Side-chain swaps in a minibinder against an archaeal Aha1-like protein

The target is an archaeal Activator of Hsp90 ATPase homologue 1/2-like C-terminal domain-containing protein.

Target sequence: MKKLKVIEQEIIIKSTPHEIYEAFMDSKTHSKFTESKALISREISGSFSVFEGDISGKNVELIQDKKIIQTWRSEGENWPKGYYSTITLIFEPVEEGTMIKFTHVDVPEGAYNSVKEGWSSYYWDPLKKLLEK

Starting binder: SEAARRRAAEILASIAGLSEEDFQEALAGHINEVRPAMVVAQRKAEDLEAAGVDGELAERYKERFEMLSDLEDLLLDHLNFPGQ

Predicted structure:
Amino acid sequence: MKKLKVIEQEIIIKSTPHEIYEAFMDSKTHSKFTESKALISREISGSFSVFEGDISGKNVELIQDKKIIQTWRSEGENWPKGYYSTITLIFEPVEEGTMIKFTHVDVPEGAYNSVKEGWSSYYWDPLKKLLEK
Amino acid sequence: SEAARRRAAEILASIAGLSEEDFQEALAGHINEVRPAMVVAQRKAEDLEAAGVDGELAERYKERFEMLSDLEDLLLDHLNFPGQ
């Protein structure tokens, strides 16, 4: 039963919920700050592929500028074939900008450390560089 | 729950004839379907409670969420995780 892990992070970015939501959902913007190809549908049940297909999933729930829920898998060796985890991003306005309330549930234990570090190094840090001037 | 056990048995039986590799992939596919349905059920229950309307419908969505959660656990017991 301890085969799955949860990542919970809160990140403040000095930008608006709209700019952050669009950075995740716009294929060109996403590709730019991650420096890798991203193709992202804006439709419920639509697919996304980021890092040239090394990470993929589908949109479960989208609330413009407020919430993104997606299925999510890596092609890494610790992921069962065809198995997906789930991410949730909630964007809340705060005095300094936006608080991102991020959770990533159902992460295979063997992938936990690399996935957790990857959110910081490939997403939060580059996203701040993109959006905070 | 009894409904979750029945549904899990149906799913496992439907894929029992597959090779181990194909069984594992199909099982992951079923788990992938259950999880979004749980999200939807939970959201519907929360929306109805927040609106203060139709407590019977909100309760039915909560029961659906609980059944799906039990189903997920039962299916996960059969999934193999590489490297573990």

All structures and binding changes described here are computed predictions, not experimental observations.

The first candidate is L76M, in the binder's third helix, where the leucine rests against target L4. The prediction is a much worse binder than the starting design, which remains the incumbent. No reliable pose emerges, so the cause is unclear, though flexible methionine may fit this version of the interface less well.

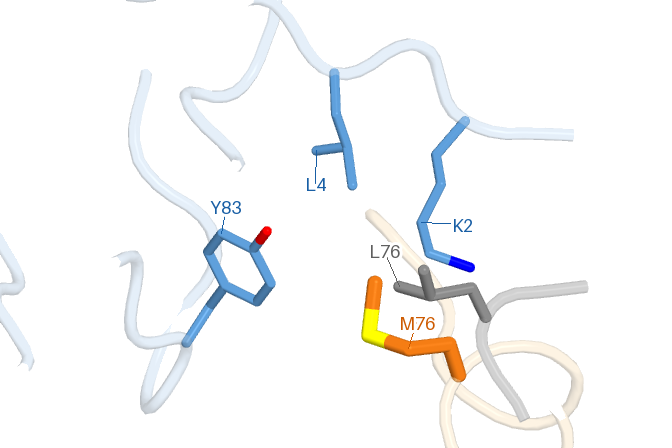
L76M near target K2, L4 and Y83, with the old side chain in gray, the new one in orange and target residues in blue. Dashes in these pictures mark polar contacts in a single prediction; the text goes by what most predictions agree on, which may be fewer bonds.

A28Q replaces an alanine in the second helix that lies against target Y83. Following this swap, the modelled complex is far less stable. The binder cannot be placed with confidence, perhaps because the close approach to the tyrosine leaves no room for glutamine.

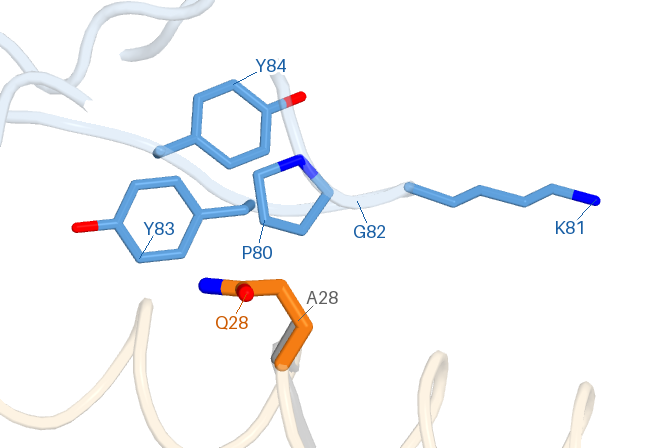
A28Q laid onto the incumbent's pose, beside target G82, Y83 and Y84.

N32E/Q84M changes a second-helix asparagine that hydrogen-bonds to the backbone of target G82 and Y84 and leans on Y84, along with the binder's terminal glutamine, which grazes target K3 and P108 to G110. In this variant, predicted recognition of the target is much poorer. There is no dependable pose. Glutamate cannot donate hydrogen bonds as asparagine does, a plausible cause, but neither swap is tested alone.

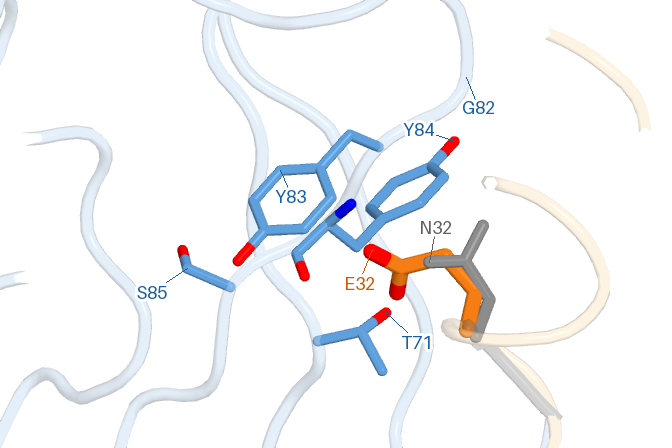
N32E laid onto the incumbent's pose, near target T71, G82 and Y84.

R35F/Q84Y alters that same terminus and a second-helix arginine. Binder R35 lies against target Y83 and D106, forms a salt bridge with D106, and hydrogen-bonds to Y83 and the Y84 backbone. As modelled, the pair appears to leave binding about the same, and it is not kept. F35 meets target T86, the new tyrosine touches target K3 and hydrogen-bonds to E109, and binder V39 reaches target E61. These gains may offset the lost arginine contacts.

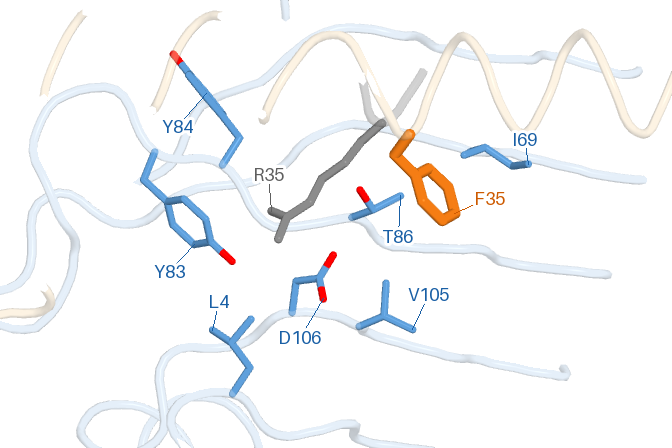
R35F among target Y83, Y84, T86 and D106.

R35M alone removes the same salt bridge and hydrogen bonds. By prediction it is probably a neutral change, and the incumbent stays. Methionine still lies against target Y83 and D106, while binder V39 picks up target I69. The arginine's polar bonds may bring little net benefit once the cost of desolvating and ordering a long, charged side chain is paid.

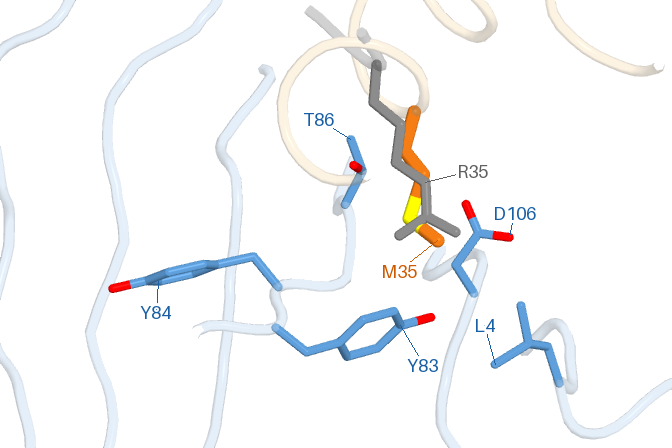
R35M beside target Y83, T86 and D106.

F81Y adds a hydroxyl to a ring in the binder's C-terminal loop that nestles among target K3, L4, P80, Y83 and P108. With this swap, the computed complex is much less stable. No trustworthy pose is found. The largely nonpolar site may have neither space nor a partner for the hydroxyl.

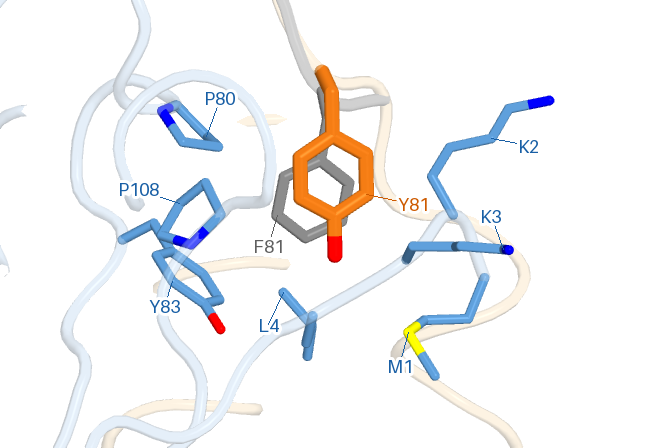
F81Y among target K3, L4, P80, Y83 and P108.

R35N puts a short amide in place of the arginine that engages target Y83, Y84 and D106. Predicted recognition is far better in this variant, which becomes the incumbent. N35 hydrogen-bonds to target T86 and D106 and sits against D106. Nearby, binder I31, P36 and V39 gain contact with target Y83, T71 and T86, respectively. Since the bulkier phenylalanine and methionine variants bring no gain, a short polar residue probably lets the helix settle more snugly on the target's strands.

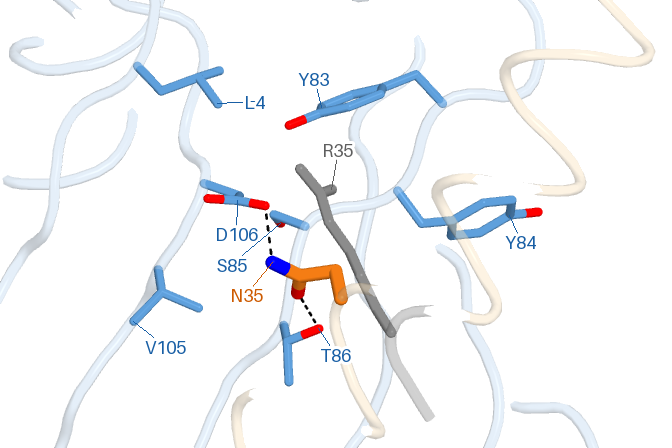
R35N near target Y83, Y84, T86 and D106.

E21D/V39I makes two swaps in the second helix, where the incumbent's E21 forms a salt bridge with target K81 and its V39 touches target T86. In the model, they appear to impair binding severely. The shorter D21 has no lasting target contact, while I39 still meets T86. The lost bridge, the added bulk or both could be responsible.

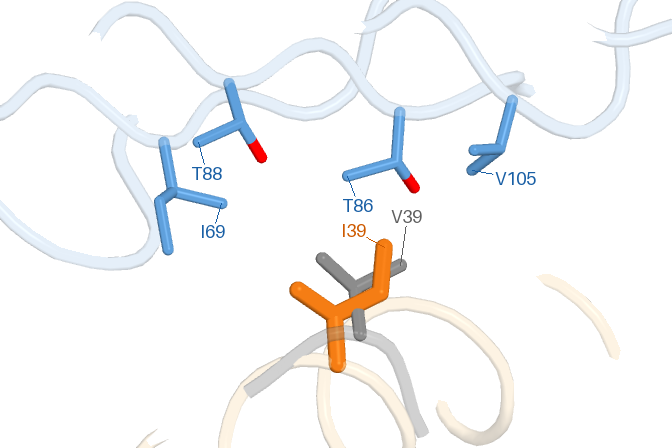
V39I beside target I69, T86, T88 and V105.

N32W puts a large ring where asparagine bonds to the backbone of target G82 and Y84. The expected result is a far worse binder. Tryptophan touches target K58, T71 and Y84 and hydrogen-bonds to T71, and binder A28 gains target G82. However, the backbone bonds vanish, as does the contact of binder D73 with target M1. Extra surface seems a poor substitute for those hydrogen bonds.

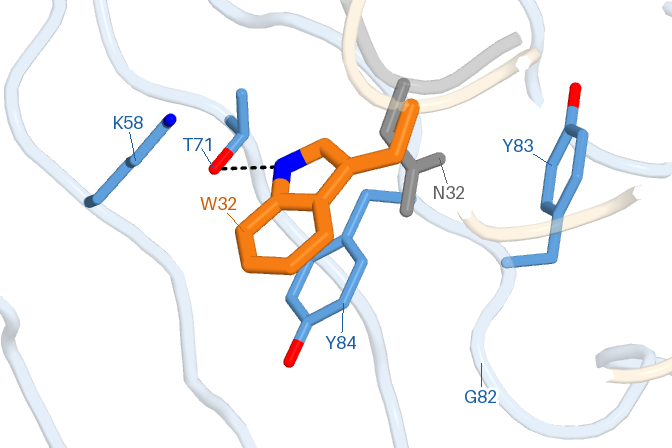
N32W near target K58, T71, G82 and Y84.

L76P replaces the leucine that now contacts both M1 and L4 of the target. After this swap, the predicted stability of the complex falls sharply. No convincing pose remains. Proline lacks a backbone amide hydrogen and probably distorts the third helix, besides removing the leucine's packing.

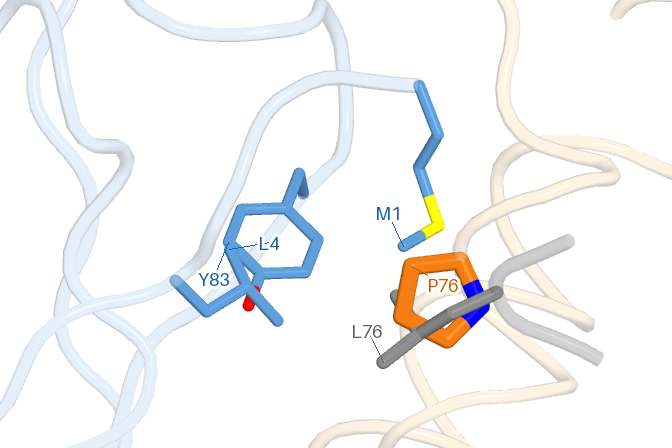
L76P beside target M1, L4 and Y83.

N32G/P36R removes the backbone-binding asparagine and a second-helix proline that rests on target V60 and T71. Computed recognition of the target is much poorer. The binder's placement is uncertain, and the two effects cannot be separated. Glycine offers no side-chain bonds and loosens helices, while arginine may be too large for the proline's site.

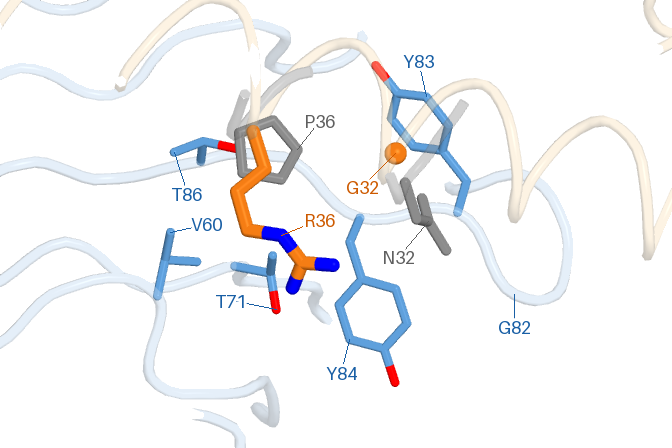
N32G/P36R laid onto the incumbent's pose, near target V60, T71, G82 and Y84.

F81V shrinks the loop residue that, in the incumbent, touches target K3, L4, P80 and P108. When modelled, it appears to weaken binding. Valine keeps K3 and P108 but loses L4 and P80, and binder D73 leaves target M1. The smaller side chain probably underfills the site.

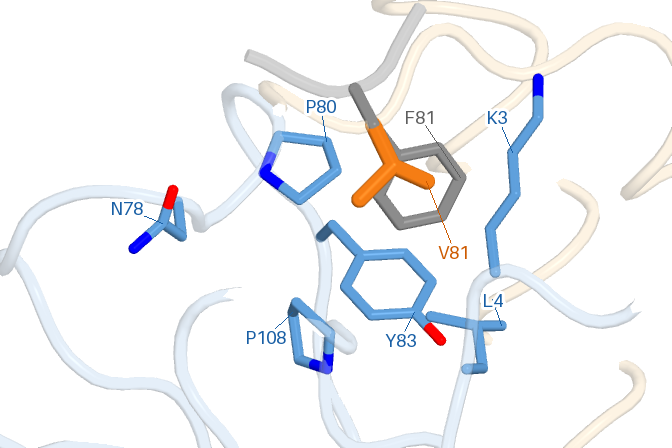
F81V among target K3, L4, P80 and P108.

L76M/N80I changes the leucine on target M1 and L4 and a loop asparagine that only brushes target P80. This is predicted to be a roughly neutral change and is not carried forward. M76 contacts target L4 and Y83, while I80 stays peripheral. Methionine is thus tolerated here although it fares badly in the starting design, a difference that could stem from either N35 or I80 in the binder.

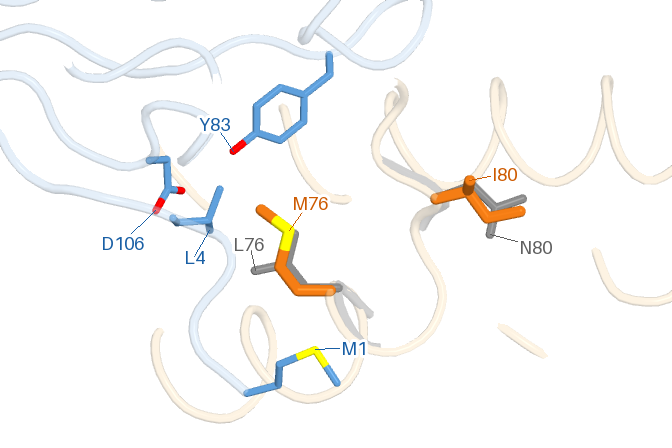
L76M/N80I with target M1, L4, Y83 and D106.

L76R brings a charge to the same contact with target M1 and L4. Following the swap, the complex is predicted to be far less stable. It yields no reliable pose, plausibly because burying arginine against nonpolar side chains is costly.

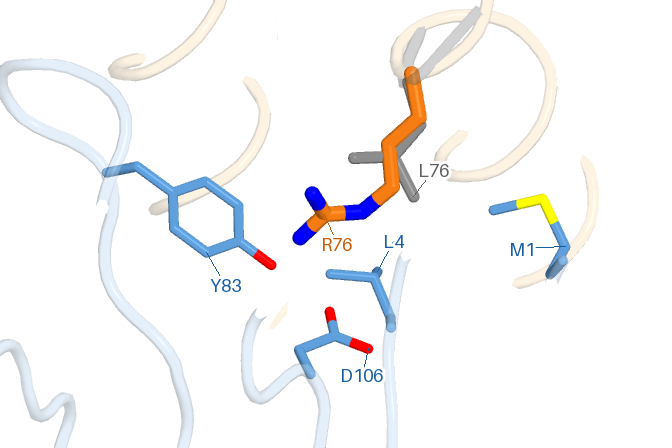
L76R laid onto the incumbent's pose, near target M1, L4 and Y83.

D73L replaces a third-helix aspartate that touches target M1. In this variant, modelled recognition is poorer. Leucine makes no persistent target contact, so added hydrophobicity does not secure the methionine. The contacts explain little beyond that loss.

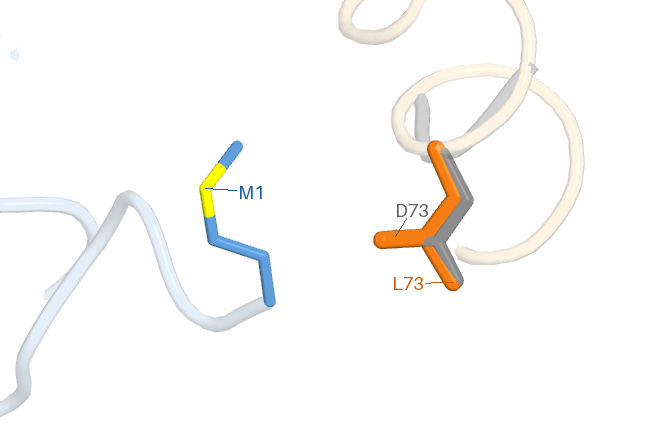
D73L beside target M1.

V40I/F81Y enlarges a second-helix valine that skims target V60, E61 and I69, and again adds a hydroxyl to the ring among target K3, L4, P80 and P108. Together the swaps appear to impair predicted binding greatly. I40 remains marginal, Y81 loses target P108, and binder P36 and D73 lose target T71 and M1, respectively. Tyrosine is the likelier cause given its earlier result alone, though V40I may contribute.

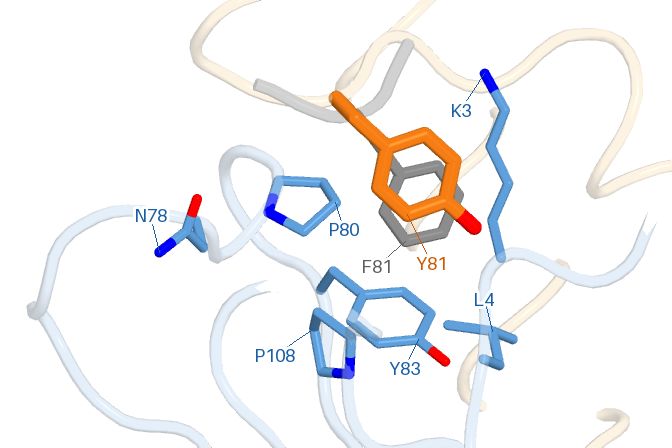
F81Y near target K3, L4, P80 and P108.

N32T/K44R exchanges the asparagine on the backbone of target G82 and Y84 and a second-helix lysine with no stable target contact. The prediction is a better binder, and this candidate becomes the incumbent. T32 preserves the backbone bonds and the packing against target Y84, and R44 forms a salt bridge with target E61. Binder A28 gains target G82, while binder E21 and D73 let go of target K81 and M1. Threonine's compact fit, arginine's reach or both may account for the gain.

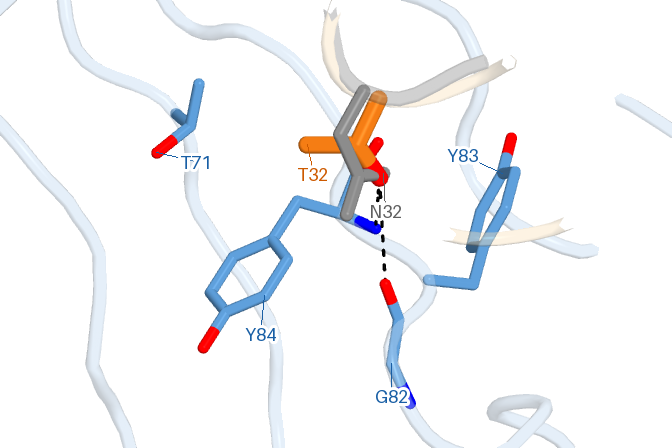
N32T beside target T71, G82, Y83 and Y84.

E72Q neutralizes a third-helix glutamate that sits close to the similarly charged target D106. After this swap, the computed complex is more stable, and the candidate takes over as incumbent. Q72 hydrogen-bonds to D106, probably turning a repulsion into an attraction with little change in size. Binder N35 shifts its hydrogen bonds from target T86 and D106 to target Y83 and the Y84 backbone, and binder F81 gives up a contact with Y83.

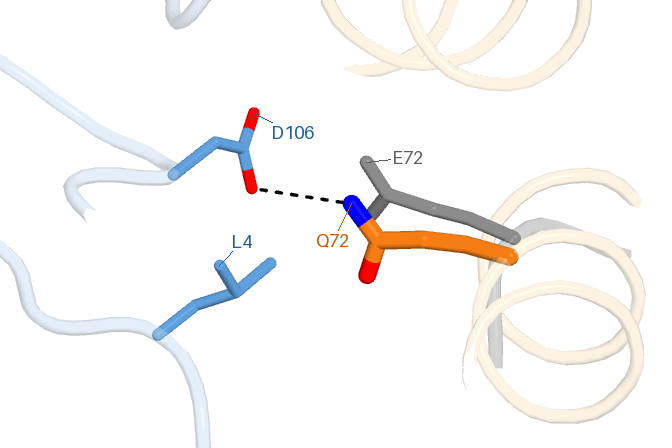
E72Q near target L4 and D106.

The best design overall carries N32T/R35N/K44R/E72Q, has a confidently modelled interface and is predicted to bind far better than the starting design.

Final binder: SEAARRRAAEILASIAGLSEEDFQEALAGHITEVNPAMVVAQRRAEDLEAAGVDGELAERYKERFEMLSDLQDLLLDHLNFPGQ

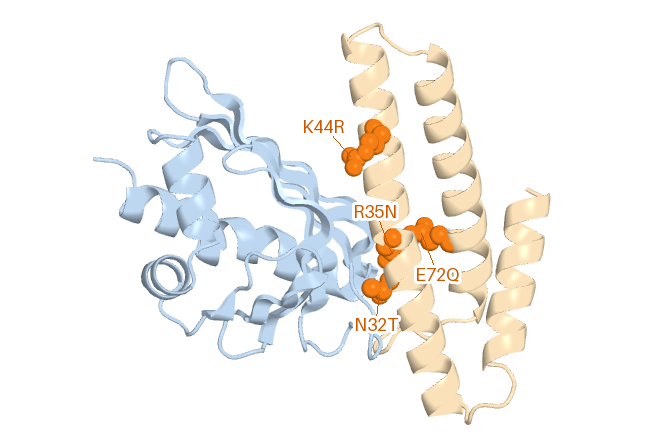
The whole final complex, with the target in pale blue, the binder in pale orange and the side chains of N32T/R35N/K44R/E72Q as orange spheres.

The predictions favor a binder whose second helix lies close along target G82 to T86 and presents compact side chains. Binder position 32 needs a small polar residue that bonds to the target backbone, such as threonine or asparagine. Position 35 does best with asparagine, the swap behind the largest predicted gain, and position 28 prefers alanine to glutamine. Binder I31, P36 and V39 supply the surrounding packing. Near target D106, a neutral amide at binder position 72 is favored over an acid. Salt bridges from binder E25 to target K81 and from binder R44 to target E61 flank this region, although neither is tested in isolation.

The predictions also favor nonpolar cover for target L4, P80, Y83 and P108, provided by binder L76, L79, F81 and P82. Phenylalanine suits position 81 better than tyrosine or valine, and leucine is the dependable choice at 76, where methionine is tolerated only in one setting. The changes to avoid are proline or arginine at 76, leucine at 73, added bulk at 28, and any swap at 32 that sacrifices its hydrogen bonds to the target backbone.